# Mutating a nanobody against a DUF6455 protein

The target was a DUF6455 domain-containing protein from Roseobacteraceae, possibly a single domain of it: MQRMLGDPARHFFMTRGVARVMGLNLGAAMACGTLDPHHYEEMVTRCRGCALVEACEEWLSARVEVSAAPPPGCCNAATLSRLKAGR

The starting binder was a nanobody (VHH): EVQLVESGGGVVQPGGSLRLSCAASGFTISRVFMYWYRQAAGIERELIATITPSGRTAYVDSVKGRFTISRDNSENTMYLQMNSLRAEDTGLYYCARPKSPYSTEYYWGQGTLVTVSS

A model of the two together, with the target as the first chain:
Amino acid sequence: MQRMLGDPARHFFMTRGVARVMGLNLGAAMACGTLDPHHYEEMVTRCRGCALVEACEEWLSARVEVSAAPPPGCCNAATLSRLKAGR
Amino acid sequence: EVQLVESGGGVVQPGGSLRLSCAASGFTISRVFMYWYRQAAGIERELIATITPSGRTAYVDSVKGRFTISRDNSENTMYLQMNSLRAEDTGLYYCARPKSPYSTEYYWGQGTLVTVSS
Repeated sequence: MQRMLGDPARHFFMTRGVARVMGLNLGAAMACGTLDPHHYEEMVTRCRGCALVEACEEWLSARVEVSAAPPPGCCNAATLSRLKAGR
Repeated sequence: EVQLVESGGGVVQPGGSLRLSCAASGFTISRVFMYWYRQAAGIERELIATITPSGRTAYVDSVKGRFTISRDNSENTMYLQMNSLRAEDTGLYYCARPKSPYSTEYYWGQGTLVTVSS
């Protein structure tokens, strides 16, 4: 599927933001080896291809407690769920 | 009691249109994220569209430009207008909401079947 990739900085913060709302620290995961830095770069790239950006941003702004799951349709759902379960 | 009841499915030819409805009860539809999913035989349910509490809409690429999600707050009902239907749109269509903002569990309707065939 061809789609213009979103802004790298926006999606860097969205990727980390979704993880943080789930109680995950992607920086710490990379430091301790549970997340490969190349896999992290792929996560950001997947997020840049997301069709649901505006809904994701509203979803993030509405979180006041730790979420068990990423927003529906998140391109990184499988990776984020695996990281949450492994912690 | 939260209930979601989908309707409006049927058999149409390629290029045709259908309008699905999701009648909600037990909660105010405009206060939660609402979703349309679909499921073809042998495949996992896939998200196709969402409408946010503020009324923003978003669509996956496979339906963007052909499907329009909307809601009528006075009727507590969400809609999915499907135009330019294709064979690959065939499947069971569900409306859904999370049981809570923090849960992995969802309230689902029973689904309404859409068949696109010549």

Numbering is sequential along each chain rather than by an antibody scheme. All structures and binding effects here were computed, not measured.

The target site spanned a helix and neighbouring loops. Binder F33 lay against target E58 and W59, while binder T52 and S54 hydrogen-bonded to that glutamate. Binder Y35 and L47 met target P72, and the CDR3 loop reached target R63, E65 and A68. Each round mutated the baseline, the best design so far.

## Round 1: F33K

F33K was predicted to be strongly deleterious. The CDR1 phenylalanine had rested on target E58 and W59, whereas the variant could not be placed reliably. A flexible, charged lysine probably substituted poorly for a ring packed against tryptophan.

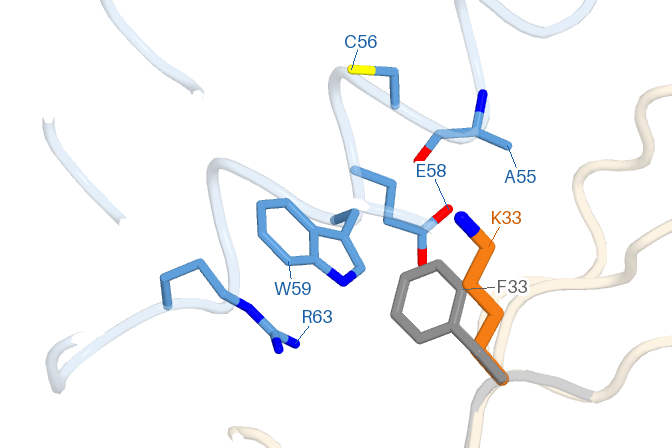
F33K overlaid on the earlier pose, with the old side chain gray, the new one orange, and target residues including E58 and W59 blue. The close-ups each come from a single predicted structure, whose polar contacts are dashed; only those that persist from model to model count as bonds in the text.

## Round 2: A58E + P101V + Y102H

With A58E + P101V + Y102H, the modelled interaction got stronger, and this became the baseline. Binder A58 had touched target L52. Glutamate extended that packing and hydrogen-bonded to the backbone of target V53, E54 and A55. Exposed amides at the start of a helix suit a carboxylate, perhaps offsetting repulsion from target E54.

In CDR3, V101 exchanged proline's backbone hydrogen bond to target R63 for one to W59, and packed against A62 and V64. Binder Y102 had leaned on target E65; histidine nestled among target V21, W59, V64 and S67, making backbone-mediated hydrogen bonds with W59, E65 and S67. This round could not apportion credit among the mutations.

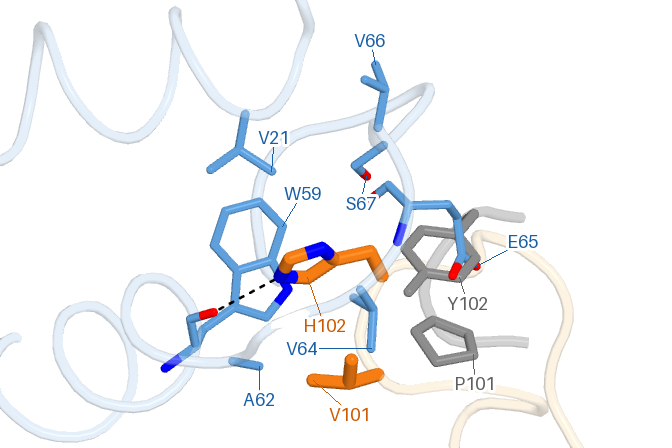
Y102H and P101V with target residues including V21, W59, V64, E65 and S67.

## Round 3: K99P

K99P scored far below the baseline. Binder K99, in CDR3, had no persistent target contact, yet the variant lacked a dependable binding orientation. Contacts did not explain this; proline may have distorted the loop.

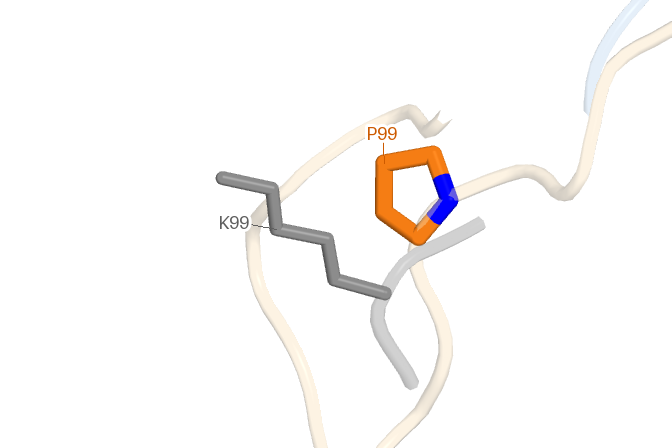
K99P overlaid on the earlier pose, with no target residue close enough to draw.

## Round 4: T104Y

T104Y sharply reduced predicted binding. The CDR3 threonine had fitted against target A68 and A69, and no convincing complex emerged with tyrosine. Its ring was plausibly too bulky beside this loop.

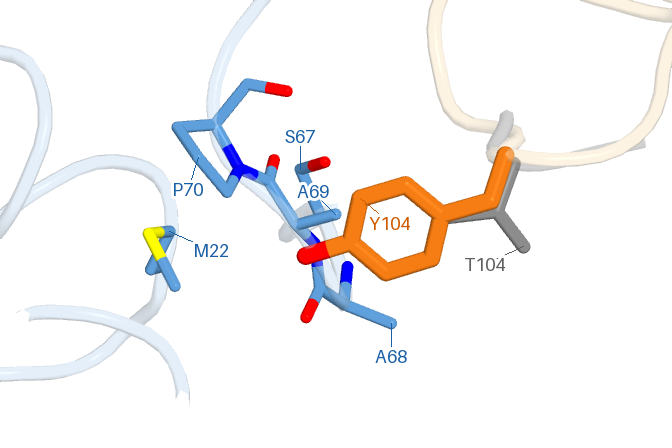
T104Y on the earlier pose, near target S67, A68 and A69.

## Round 5: I29L + K99P + T104Y

I29L + K99P + T104Y was predicted to be very harmful. Of these binder positions, only T104 had steadily touched the target, and the variant's placement was uncertain. Both CDR3 mutations had scored poorly alone, so the effect of I29L, in CDR1, remained unknown.

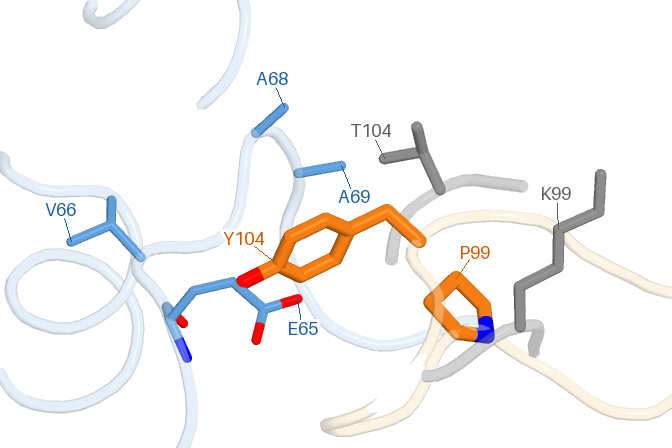
T104Y and K99P on the earlier pose, with target E65, V66, A68 and A69.

## Round 6: Y106L

The modelled interaction got much weaker with Y106L. This CDR3 tyrosine had only grazed target P72, yet the leucine variant had no reliable pose. So light a contact did not readily explain the drop.

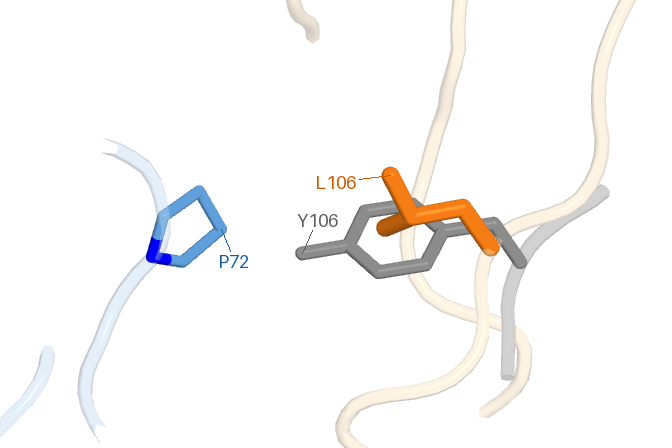
Y106L beside target P72.

## Round 7: H102Y

The reversion H102Y scored far below the baseline. Histidine had combined packing around target W59 and V64 with hydrogen bonds to the target backbone; tyrosine gave no trustworthy arrangement. This isolated H102 as important alongside binder E58 and V101, perhaps because its smaller ring fitted there better.

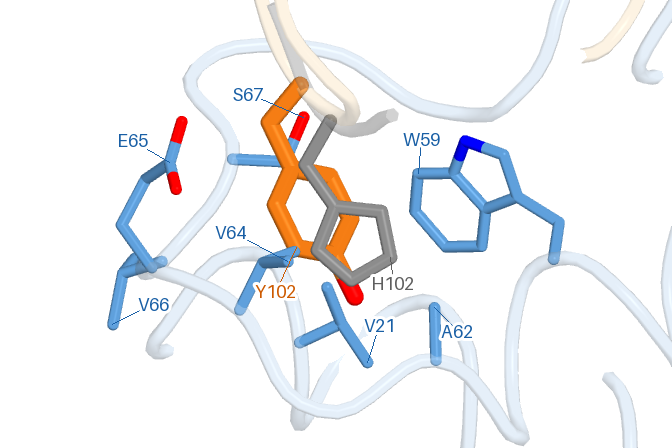
H102Y superimposed on the earlier pose, among target V21, W59, V64, E65 and S67.

## Round 8: Y35V + P53Y + E58R

Predicted binding was greatly reduced by Y35V + P53Y + E58R. Binder Y35 had contacted target P72, binder P53 had brushed target E58, and binder E58 had bonded to the start of the helix. The variant had no clear placement. Arginine cannot mimic glutamate's hydrogen-bond acceptors, but any of the mutations could have contributed.

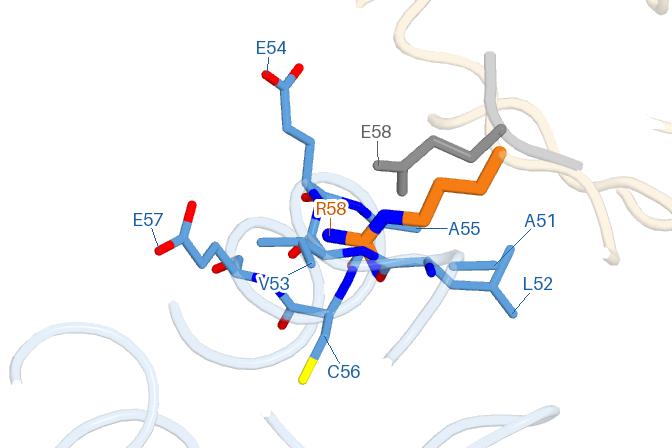
Binder E58R on the earlier pose, near target L52, V53, E54 and A55.

## Round 9: F33M

F33M was predicted to be highly deleterious. Packing against target E58 and W59 gave way to an uncertain pose. Because methionine is also hydrophobic, the ring's flat, rigid shape probably mattered.

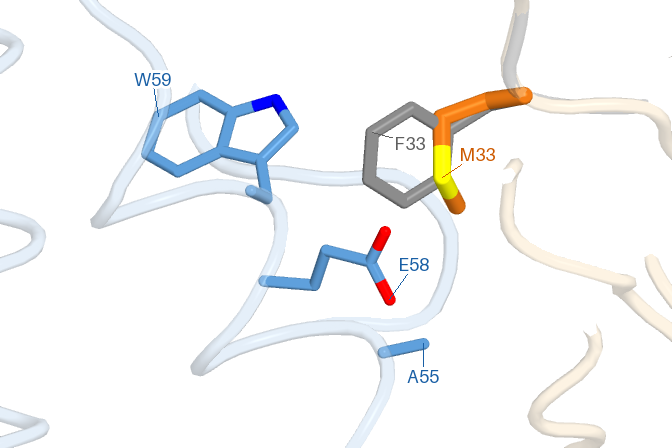
F33M on the earlier pose, with target A55, E58 and W59.

## Round 10: F33K

F33K, now made on the round 2 design, again scored far below its baseline. No dependable interface replaced the ring's contacts with target E58 and W59, reinforcing the apparent aromatic preference.

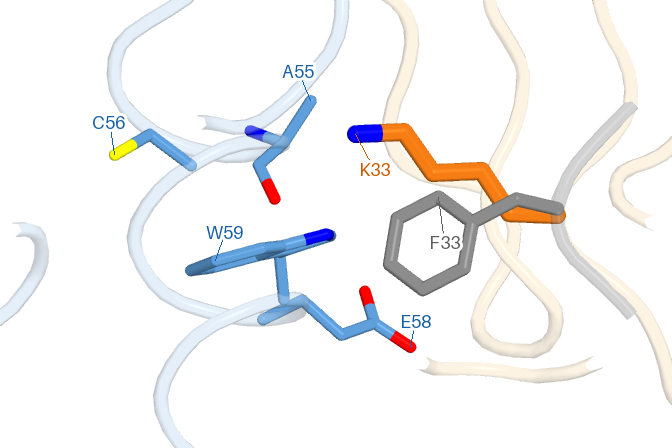
F33K overlaid on the earlier pose, with target A55, C56, E58 and W59.

## Round 11: Y35W + P53S + R56S

Y35W + P53S + R56S made the modelled interaction far weaker. The original residues had touched target P72, E58 (faintly) and E54, respectively, and the variant could not be positioned with confidence. Crowding at target P72 or losing a positive charge near target E54 were possible causes, neither tested alone.

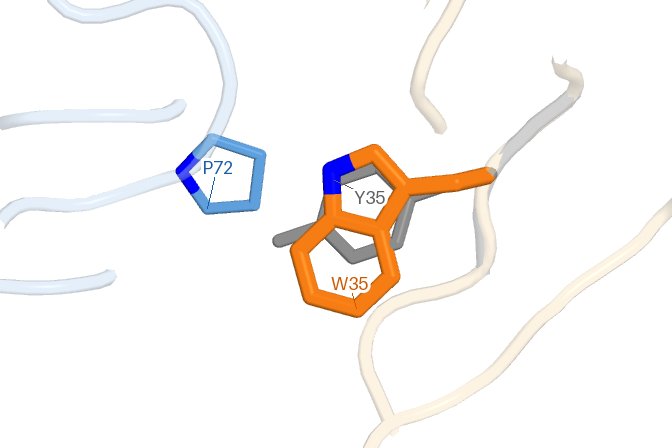
Y35W on the earlier pose, beside target P72.

## Round 12: T52H

T52H was predicted to be severely harmful. The CDR2 threonine had sat against target A55 and E58, hydrogen-bonding to the latter. Histidine yielded no credible complex, possibly because it needed more room against the helix.

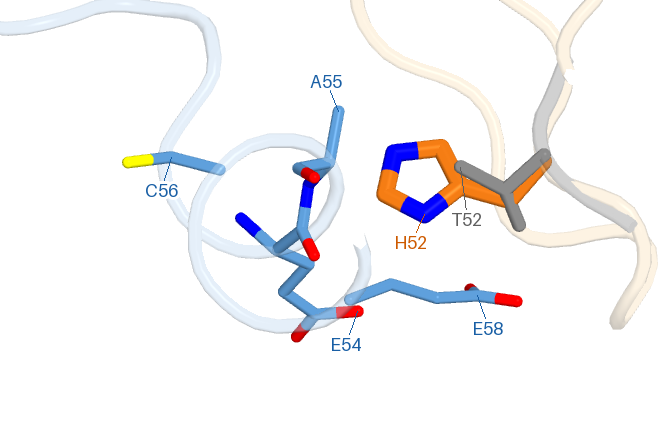
T52H on the earlier pose, near target E54, A55, C56 and E58.

## Round 13: T52N

T52N reduced predicted binding steeply. Although asparagine could in principle hydrogen-bond to target E58, the pose was unresolved. Together with round 12, this suggested that threonine's compact shape and hydroxyl position mattered beyond polarity alone.

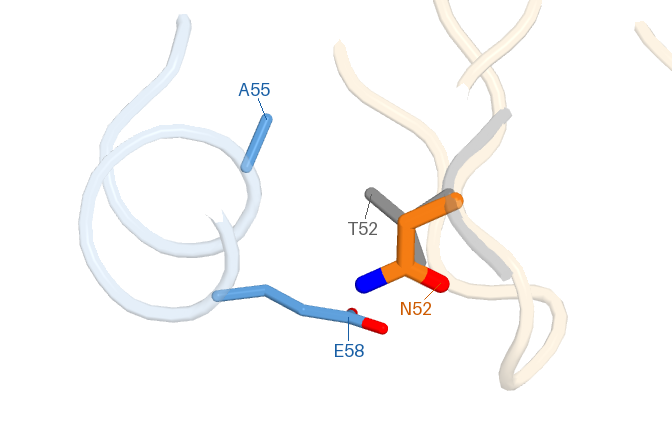
T52N on the earlier pose, beside target A55 and E58.

## Round 14: T57A

T57A was predicted to be beneficial and was carried forward. Neither residue at this CDR2 position made lasting target contact, so the contacts offered no explanation. An effect on loop conformation was possible.

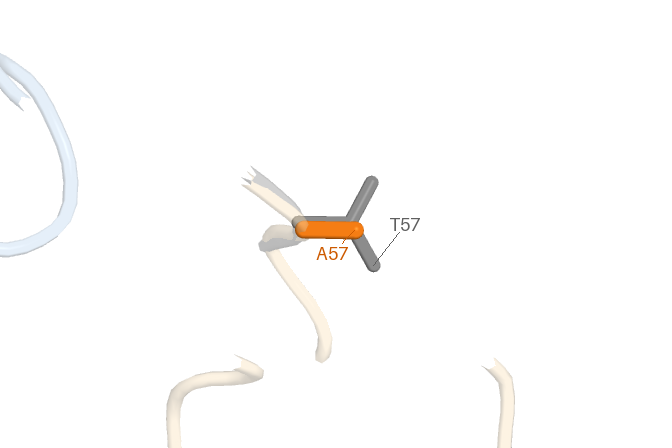
T57A, with no target residue near enough to show.

## Round 15: Y106L

Y106L scored below the updated baseline, though less severely than in round 6. Leucine lost tyrosine's light touch on target P72, and the hydrogen bond from binder S100 to target E65 disappeared. Tyrosine may therefore have helped position CDR3.

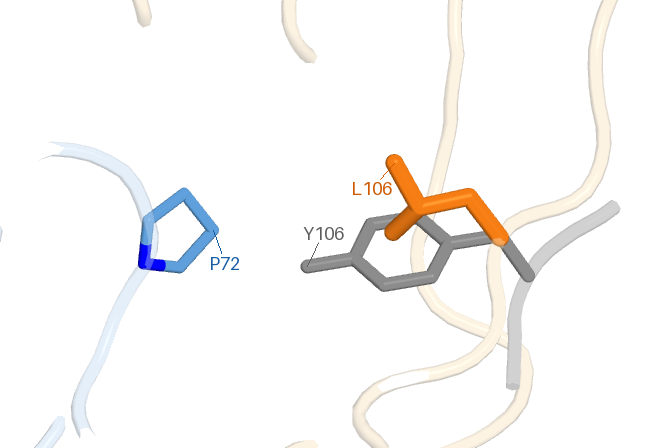
Y106L with target P72.

## Round 16: S100T

S100T left predicted binding essentially unchanged and was not kept. Both CDR3 residues hydrogen-bonded to target E65, consistent with their shared hydroxyl; the extra methyl apparently added little.

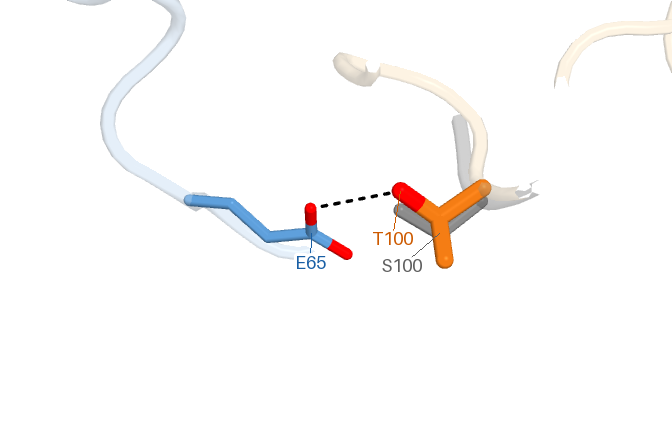
S100T beside target E65.

## Round 17: P98E

P98E improved predicted binding and entered the baseline. The CDR3 proline had lacked a steady target partner. Glutamate formed a salt bridge with target R63, hydrogen-bonded to W59 and packed against P72, plausibly explaining the gain, since arginine and tryptophan can both donate hydrogen bonds to a carboxylate.

Other contacts shifted too. Binder L47 moved from target P72 to L52, and binder V101 gained packing against target E65 and S67. Binder F33 lost contact with target A55, and binder S100 lost its bond to target E65.

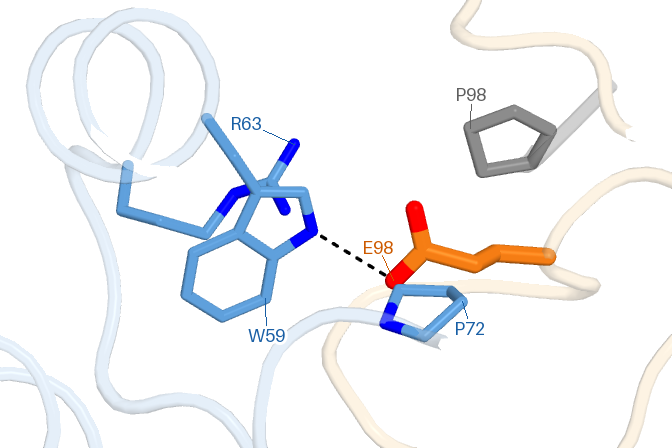
P98E with target W59, R63 and P72.

## The resulting design

The best design, T57A + A58E + P98E + P101V + Y102H, scored far above the start, with moderate confidence in its predicted interface.

Its sequence was: EVQLVESGGGVVQPGGSLRLSCAASGFTISRVFMYWYRQAAGIERELIATITPSGRAEYVDSVKGRFTISRDNSENTMYLQMNSLRAEDTGLYYCAREKSVHSTEYYWGQGTLVTVSS

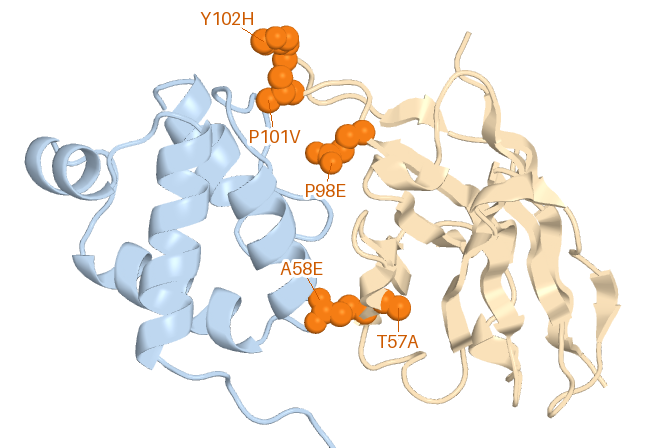
The whole final complex, with the target pale blue, the binder pale orange and the mutated side chains as orange spheres.

## What the target wanted

Along the target helix, the predictions favored aromatic binder F33 against target E58 and W59, with small hydroxyl residues at binder 52 and 54 bonding to that glutamate. They favored a carboxylate at binder 98 facing target W59 and R63. Binder E58, at the start of the helix, and V101, against the target loop, were supported only jointly with H102.

Elsewhere on the binder, the predictions preferred histidine to tyrosine at 102 near target E65, compact threonine at 104 against target A68, tyrosine at 106 near target P72, and alanine at 57. Binder Y35 also covered P72 but was never mutated alone. The changes to avoid were lysine or methionine at 33, histidine or asparagine at 52, proline at 99, a bulky ring at 104 and leucine at 106.